# Fitting a nanobody to cytidine deaminase

A glutamate juts from a helix near the N-terminus of the target, a cytidine deaminase from the Terrabacteria group. The starting nanobody surrounds it with a serine, a valine and a lysine, while its CDR3 loop also reaches a neighbouring strand.

Target sequence: MKTAIKDELINEAKRVRQNAYAPYSKFKVGAAVLGEDSKIYTGCNVENVALGLSICAERSAIVHAFSEGCRHMTHIAIVTDHNTPCSPCGICRQVLYEFNPDMIVYLANLEGQVIEKTAKELLPLAFERLRLE

Starting nanobody: QVQLQESGGGLVQAGGSLRLSCAASGTISSDYSMGWYRQAPGKEREFVATILSSGETYYADSVKGRFTISRDNAKNTVYLQMNSLKPEDTAVYYCAVVLKGGYLREYWGQGTQVTVSS

The predicted pose of the binder on its target:
Amino acid sequence: MKTAIKDELINEAKRVRQNAYAPYSKFKVGAAVLGEDSKIYTGCNVENVALGLSICAERSAIVHAFSEGCRHMTHIAIVTDHNTPCSPCGICRQVLYEFNPDMIVYLANLEGQVIEKTAKELLPLAFERLRLE
Amino acid sequence: QVQLQESGGGLVQAGGSLRLSCAASGTISSDYSMGWYRQAPGKEREFVATILSSGETYYADSVKGRFTISRDNAKNTVYLQMNSLKPEDTAVYYCAVVLKGGYLREYWGQGTQVTVSS
Repeated sequence: MKTAIKDELINEAKRVRQNAYAPYSKFKVGAAVLGEDSKIYTGCNVENVALGLSICAERSAIVHAFSEGCRHMTHIAIVTDHNTPCSPCGICRQVLYEFNPDMIVYLANLEGQVIEKTAKELLPLAFERLRLE
Repeated sequence: QVQLQESGGGLVQAGGSLRLSCAASGTISSDYSMGWYRQAPGKEREFVATILSSGETYYADSVKGRFTISRDNAKNTVYLQMNSLKPEDTAVYYCAVVLKGGYLREYWGQGTQVTVSS
């Protein structure tokens, strides 16, 4: 039964996805993070003709949360328009991992399919700070 | 604390229409969404429709084009207009509210039965 907040997160990601700027890939993505403050912060992808300067939806949502003073996030929904839910790219997986390896990630499409993973499941053997002892 | 009261369920013939209402009372911030879920006997509860605090609406694929969700903010009431009803729409319909203006919280109604006969 505890599904309405999960659906709210996914639906907020669907809403913000509509604002994506994706003229180069034509692939619009929306993201919504749930903060420790029990608030939702949204972001969508914003591309650049210099593709390496593009900002993914996941990163956009996370920096939105930080800009509002929220430094800890527990869940993220990522919504794409594909017949199967799409995983974040490697850069965005590393971004999620940086802030919470245990972050719960909902990968959803517009057709009701949802896959649940953790940030660490999406990025096995993630880059971490080297320890020299 | 939020209390939800569903109404408008009942028996209707296939092809008919019903309008469900859900009135929210208690301490409610202005930043909330309201929606509908349904559960048929022996099945898991499934999402039907929601209206976000922004006013955007989302529907399950199975009801798109037949059901319309709307909200009266002055009454803190959400409506589900169900047209072209089918026997497979038979279920207990539950109202849910997600409050967002403080800690994120969900509240559920007790449900109202909708039965569609062929």

That glutamate is the target's Glu8. Numbering runs sequentially along each chain, not by an antibody scheme. All structures and outcomes here are computed predictions, with nothing measured in a laboratory. Every mutation is in the nanobody, and each variant is built on and compared with the incumbent, the best design so far.

## 1. What does Tyr58→His + Tyr103→Leu + Arg105→Phe + Glu106→Trp do?

It is predicted to be very harmful. In the incumbent, Tyr58 lies against target Asn11, Lys14 and Arg15, Tyr103 meets target Ser38, and Arg105 grazes target Ile5. The binder's Glu106 hydrogen-bonds to the backbone of target Ala4 and Ile5. A carboxylate suits the start of a helix, so its loss may matter, but the variant cannot be placed reliably and no single mutation can be blamed.

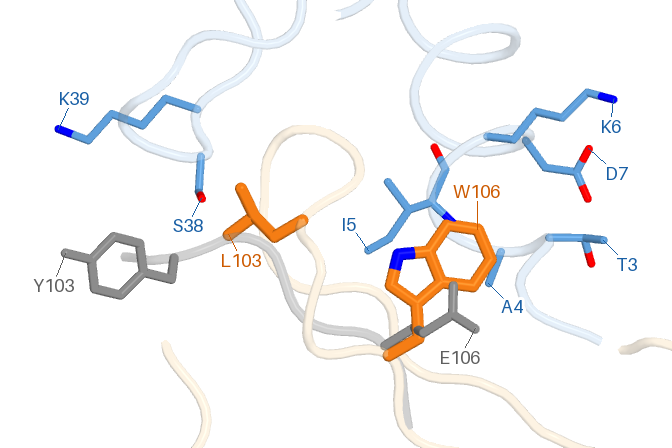
Glu106→Trp and Tyr103→Leu are overlaid on the earlier pose, with old side chains gray, new ones orange and target residues, including Ala4, Ile5 and Ser38, blue. Here and below, any dashes link polar atoms that lie close in one sampled model; only those that persist from model to model count as bonds in the text.

## 2. How does Leu52→Phe + Leu104→Ile fare?

This variant is a far poorer predicted binder. Leu52 in CDR2 rests on target Asn11, Glu12 and Arg15. Leu104 in CDR3 nestles among target Ile5, Leu34, Ser38 and Ile40, with a backbone-to-backbone hydrogen bond to Ser38. Both mutations change shape while staying hydrophobic, and with no dependable model of the complex, the size of the drop is unexplained.

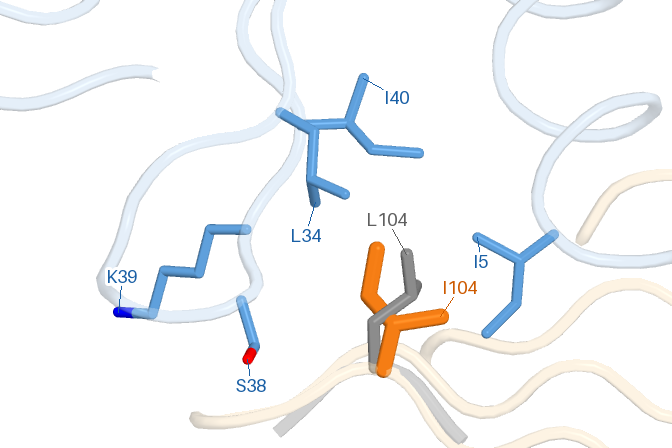
Leu104→Ile is overlaid on the earlier pose beside target Ile5, Leu34, Ser38 and Ile40.

## 3. What follows from Leu52→Thr + Tyr58→Leu + Lys100→Asp + Glu106→Val?

Predicted binding falls steeply, and the nanobody's position becomes uncertain. The incumbent's Lys100, in CDR3, forms salt bridges with target Glu8 and Glu12, which would probably repel an aspartate. The other mutations shrink side chains lying along the target helix and remove the carboxylate that bonds to its start, so several losses may combine.

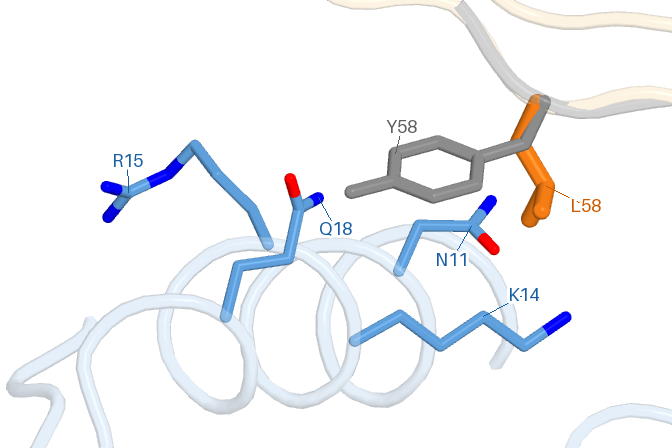
Tyr58→Leu appears on the earlier pose with target Asn11, Lys14, Arg15 and Gln18.

## 4. What is the effect of Val98→Asn + Lys100→Asn?

The pair is predicted to be strongly harmful. The binder's Val98 offers a small nonpolar surface to target Ala4 and Glu8, close to the Lys100 salt bridges. Asparagine, polar but neutral, supplies neither that surface nor the charge. This is a plausible cause, though no clear binding arrangement emerges to confirm it.

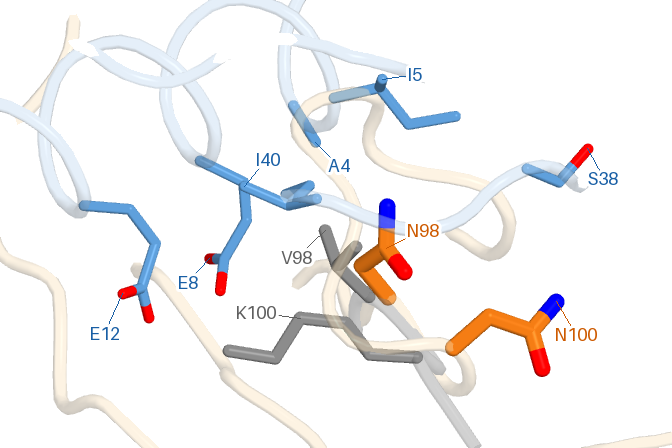
Lys100→Asn and Val98→Asn are superimposed on the earlier pose near target Ala4, Glu8 and Glu12.

## 5. How does Ser33→Glu + Glu106→Lys compare with the incumbent?

It is a much poorer predicted binder, with no settled position on the target. Ser33 in CDR1 hydrogen-bonds to target Glu8, so glutamate there would put acid beside acid. A lysine at binder position 106 cannot accept hydrogen bonds from the backbone of target Ala4 and Ile5. Either mismatch could be responsible.

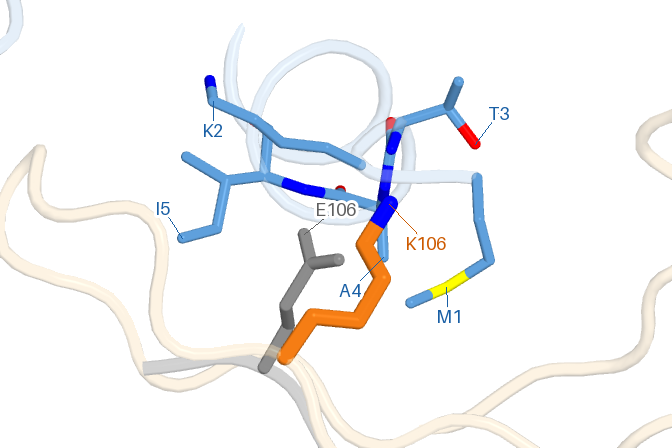
Glu106→Lys is set on the earlier pose beside target Lys2, Thr3, Ala4 and Ile5.

## 6. What happens with Leu52→Tyr + Lys100→Thr + Gly102→Phe + Leu104→Tyr?

These mutations are predicted to be very harmful, so the starting design remains the incumbent. Threonine drops the charge facing target Glu8 and Glu12. Aromatic rings replace both leucines, which contact the target's helix and strands, and Gly102, which skims target Asp37, Ser38 and Lys39. Crowding may compound the lost charge, but the modelled complex is too uncertain to tell.

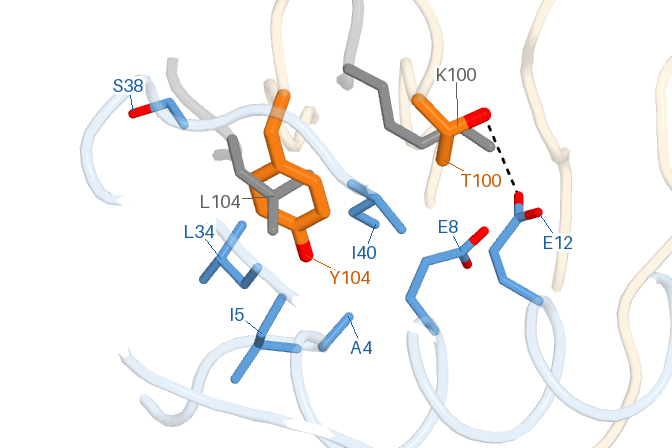
Leu104→Tyr and Lys100→Thr are shown with target Ile5, Glu8, Glu12, Ser38 and Ile40.

## 7. Where does Ile28→Leu + Leu52→Phe + Gly102→Asn + Leu104→Ile lead?

This variant is a better predicted binder and becomes the incumbent, carrying all four mutations forward. Phe52 keeps the contacts with target Asn11, Glu12 and Arg15. Ile104 loses target Leu34 but retains Ile5, Ile40 and Ser38, backbone bond included. Asn102 only brushes target Ser38 and Lys39, and binder position 28, in CDR1, makes no lasting contact before or after.

Elsewhere, framework residues Phe47 and Asp61 now reach target Asp7 and Glu111 respectively, while binder Asp31 approaches the like-charged target Glu12. The binder's Tyr58 loses its hydrogen bond to the backbone of target Arg15, and its Val98 and Glu106 stop packing against target Ala4.

The mutations at 52 and 104 are exactly those of variant 2, so adding Ile28→Leu + Gly102→Asn reverses the outcome. The contacts do not explain why.

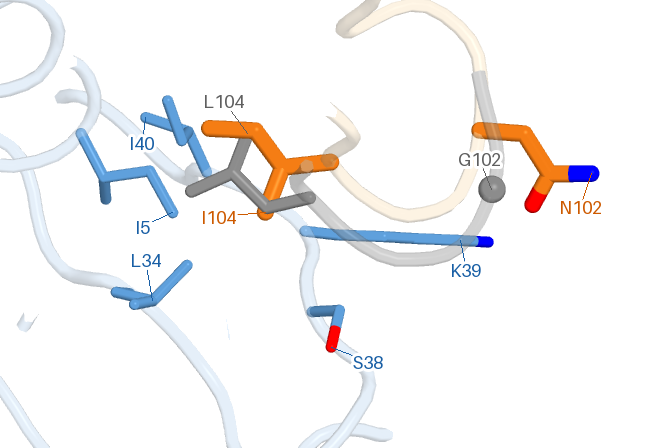
Leu104→Ile and Gly102→Asn are shown beside target Ile5, Leu34, Ser38, Lys39 and Ile40.

## 8. What comes of Ser33→Tyr + Val98→Asn?

The result is a far poorer predicted binder that cannot be docked with confidence. Both original residues touch target Glu8, serine through a hydrogen bond and valine through packing. Tyrosine keeps a hydroxyl but holds it much farther out, perhaps too far for this spot, while asparagine makes a nonpolar contact polar.

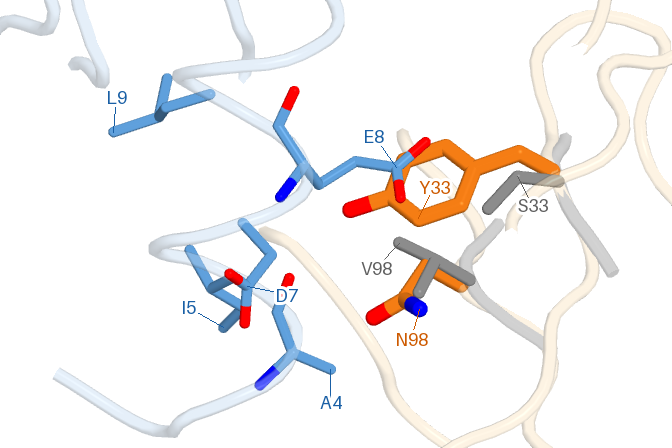
Ser33→Tyr and Val98→Asn are overlaid on the earlier pose near target Ala4, Asp7 and Glu8.

## 9. How does Lys100→Tyr + Asn102→Trp turn out?

It is predicted to be highly harmful, leaving the binding geometry unresolved. Tyrosine cannot reproduce the lysine's salt bridges to target Glu8 and Glu12. Tryptophan adds considerable bulk where asparagine only grazes target Ser38 and Lys39. As in variant 6, lost charge and added size cannot be separated.

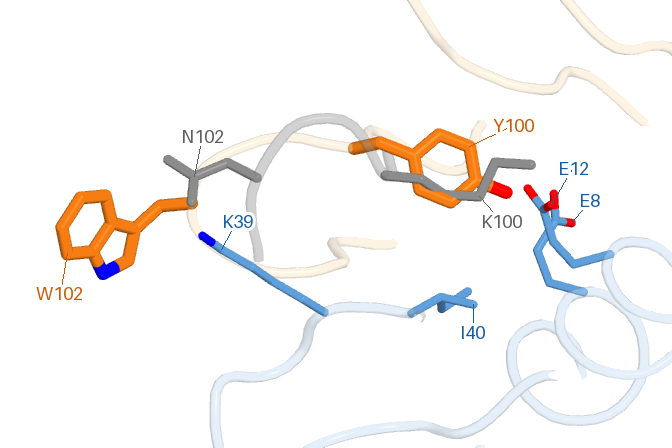
Lys100→Tyr and Asn102→Trp appear on the earlier pose with target Glu8, Glu12, Lys39 and Ile40.

## 10. What does Ser33→Tyr + Phe52→Val + Val98→Ile + Tyr103→Ile bring?

It gives a much poorer predicted binder. Binder positions 33 and 98 both grow beside target Glu8. Meanwhile, position 52 gives up the ring covering target Asn11, Glu12 and Arg15, and position 103 the ring against target Ser38. Crowding in one place and gaps in others are possible, although there is no trustworthy structure to check.

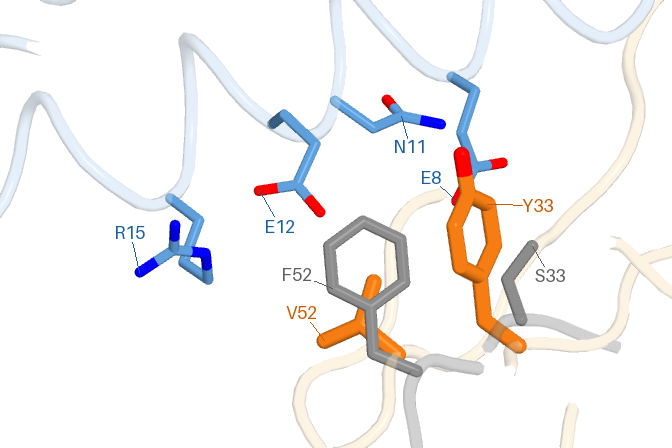
Phe52→Val and Ser33→Tyr are superimposed on the earlier pose by target Glu8, Asn11, Glu12 and Arg15.

## 11. What about Phe52→Met + Ile104→Trp?

Together they are predicted to be very harmful, and no reliable complex emerges. Flexible methionine replaces a flat ring on the target helix. Tryptophan may be too large for the isoleucine's place among target Ile5, Ser38 and Ile40, and could disturb the backbone bond there.

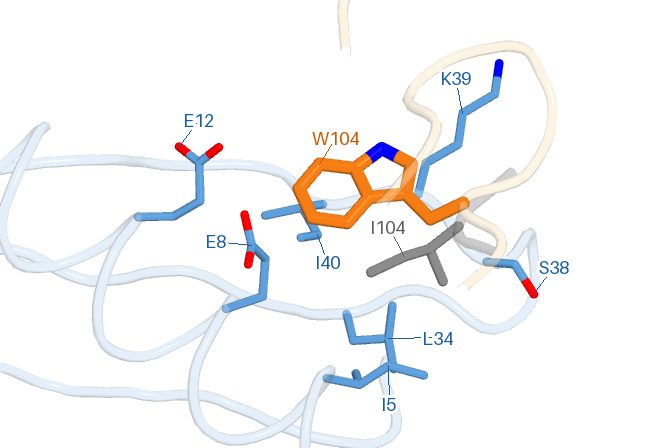
Ile104→Trp is set on the earlier pose among target Ile5, Leu34, Ser38 and Ile40.

## 12. How does the design respond to Glu56→Val + Lys100→Phe?

It becomes a far poorer predicted binder of uncertain orientation. Glu56 in CDR2 leans on target Arg15, while binder Lys100 pairs with target Glu8 and Glu12. Both replacements offer hydrophobic groups to charged partners, and the missing lysine is again a likely contributor.

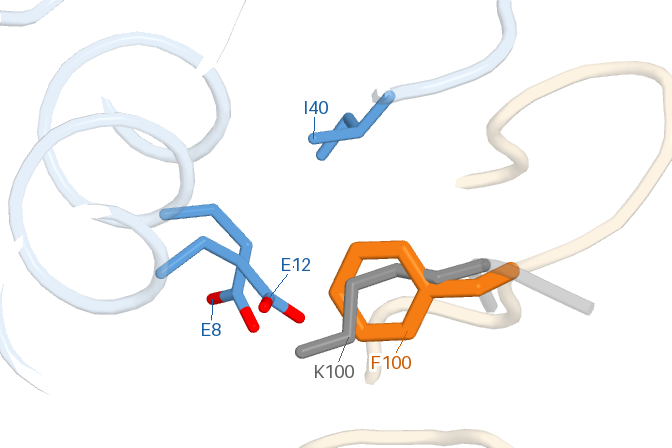
Lys100→Phe is overlaid on the earlier pose with target Glu8, Glu12 and Ile40.

## 13. What results from Leu99→Asp + Tyr103→Arg?

The pair is predicted to be helpful, and both mutations join the incumbent. Arg103 keeps the tyrosine's contact with target Ser38 and adds a hydrogen bond to it. Binder position 99, also in CDR3, has no consistent target contact either way.

The binder's Val98 and Glu106 regain their packing against target Ala4, and Glu106 picks up a hydrogen bond to the backbone of target Ile5. Binder Asp31 is no longer close to target Glu12. Arginine's long, hydrogen-donating side chain may suit this strand, or the aspartate may reseat the loop, so neither earns sole credit.

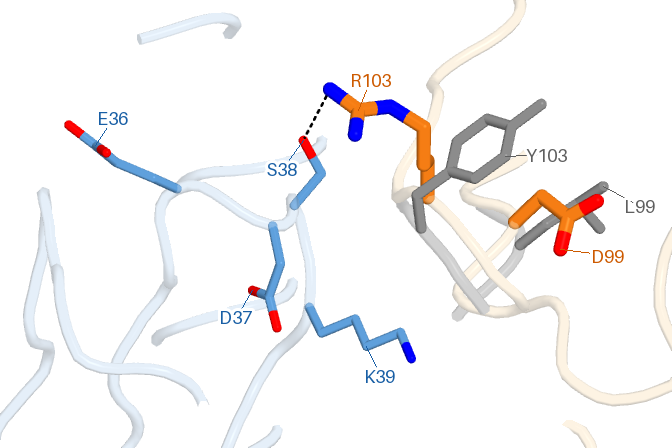
Tyr103→Arg and Leu99→Asp are shown with target Glu36, Asp37, Ser38 and Lys39.

## 14. How does Phe52→Tyr + Glu56→Arg play out?

This variant is a much poorer predicted binder. The incumbent's Phe52 spans target Glu8, Asn11, Glu12 and Arg15, whereas tyrosine touches only Glu8, with a hydrogen bond. Binder Glu56 merely brushes target Gln18. Its arginine replacement forms a salt bridge with target Glu12 but also presses against the positive target Arg15. Binder Tyr58 gains a hydrogen bond to the backbone of target Asn11. Lost packing and charge repulsion seem to outweigh the new polar bonds.

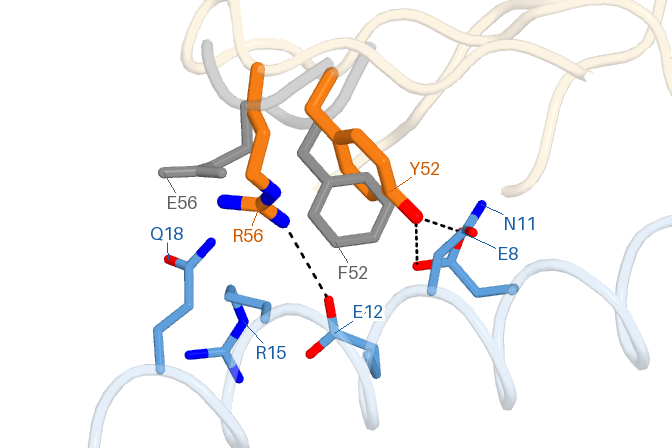
Phe52→Tyr and Glu56→Arg are shown beside target Glu8, Asn11, Glu12, Arg15 and Gln18.

## 15. What does Ser33→Ile + Glu56→Phe do?

It is predicted to be severely harmful, with no convincing placement on the target. Isoleucine has no hydroxyl to bond with target Glu8, and phenylalanine puts a large hydrophobic ring at the polar rim near target Gln18. Losing the small serine may matter, as every variant that enlarges it fares badly, though always alongside other mutations.

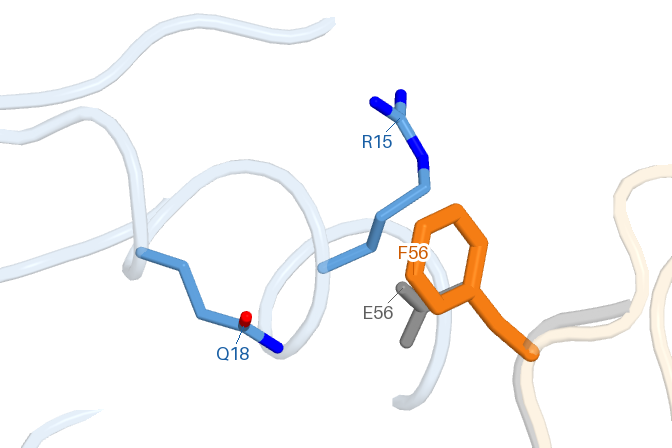
Glu56→Phe appears on the earlier pose near target Arg15 and Gln18.

## What the predictions favor for this target

Variant 13 is the best overall, a far better predicted binder than the start, with a confidently modelled interface. It carries Ile28→Leu + Leu52→Phe + Leu99→Asp + Gly102→Asn + Tyr103→Arg + Leu104→Ile.

Final nanobody: QVQLQESGGGLVQAGGSLRLSCAASGTLSSDYSMGWYRQAPGKEREFVATIFSSGETYYADSVKGRFTISRDNAKNTVYLQMNSLKPEDTAVYYCAVVDKGNRIREYWGQGTQVTVSS

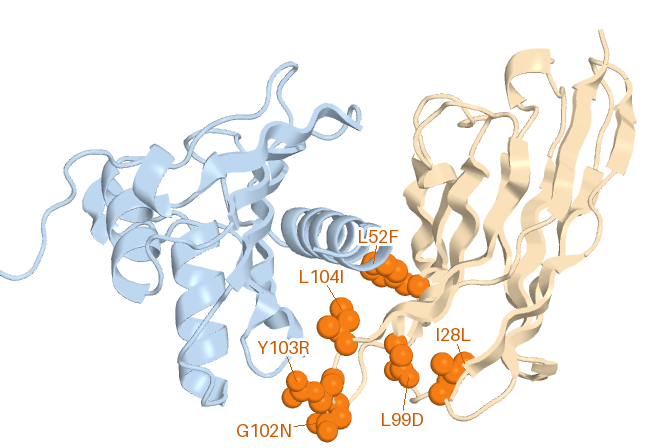
The whole final complex shows the target in pale blue and the binder in pale orange, with side chains that differ from the start as orange spheres.

No mutation is tested alone, so preferences at individual positions are inferences, and variants 2 and 7 show how much context matters.

Along the helix, the predictions favor a small hydrogen-bonding serine at binder position 33 and a compact nonpolar valine at 98, both against target Glu8, with a lysine at 100 bridging target Glu8 and Glu12. Binder Phe52 and Tyr58 lay aromatic rings over the stretch from target Asn11 to Arg15. At the helix's start, an acidic residue at binder position 106 bonds to the target backbone, supported by framework Tyr37, Phe47 and Trp108 around target Ala4 and Asp7.

At the strand, the predictions favor a medium aliphatic residue at binder position 104, between target Ile5 and Ile40. Its backbone pairs with target Ser38, which also takes a hydrogen bond from binder Arg103.

They disfavor combinations that remove the charge at binder position 100 or 106, enlarge 33, make 98 polar, or put aromatic bulk at 102 or 104. Extra polar bonds also appear a poor trade when they cost helix packing and bring a positive charge against target Arg15.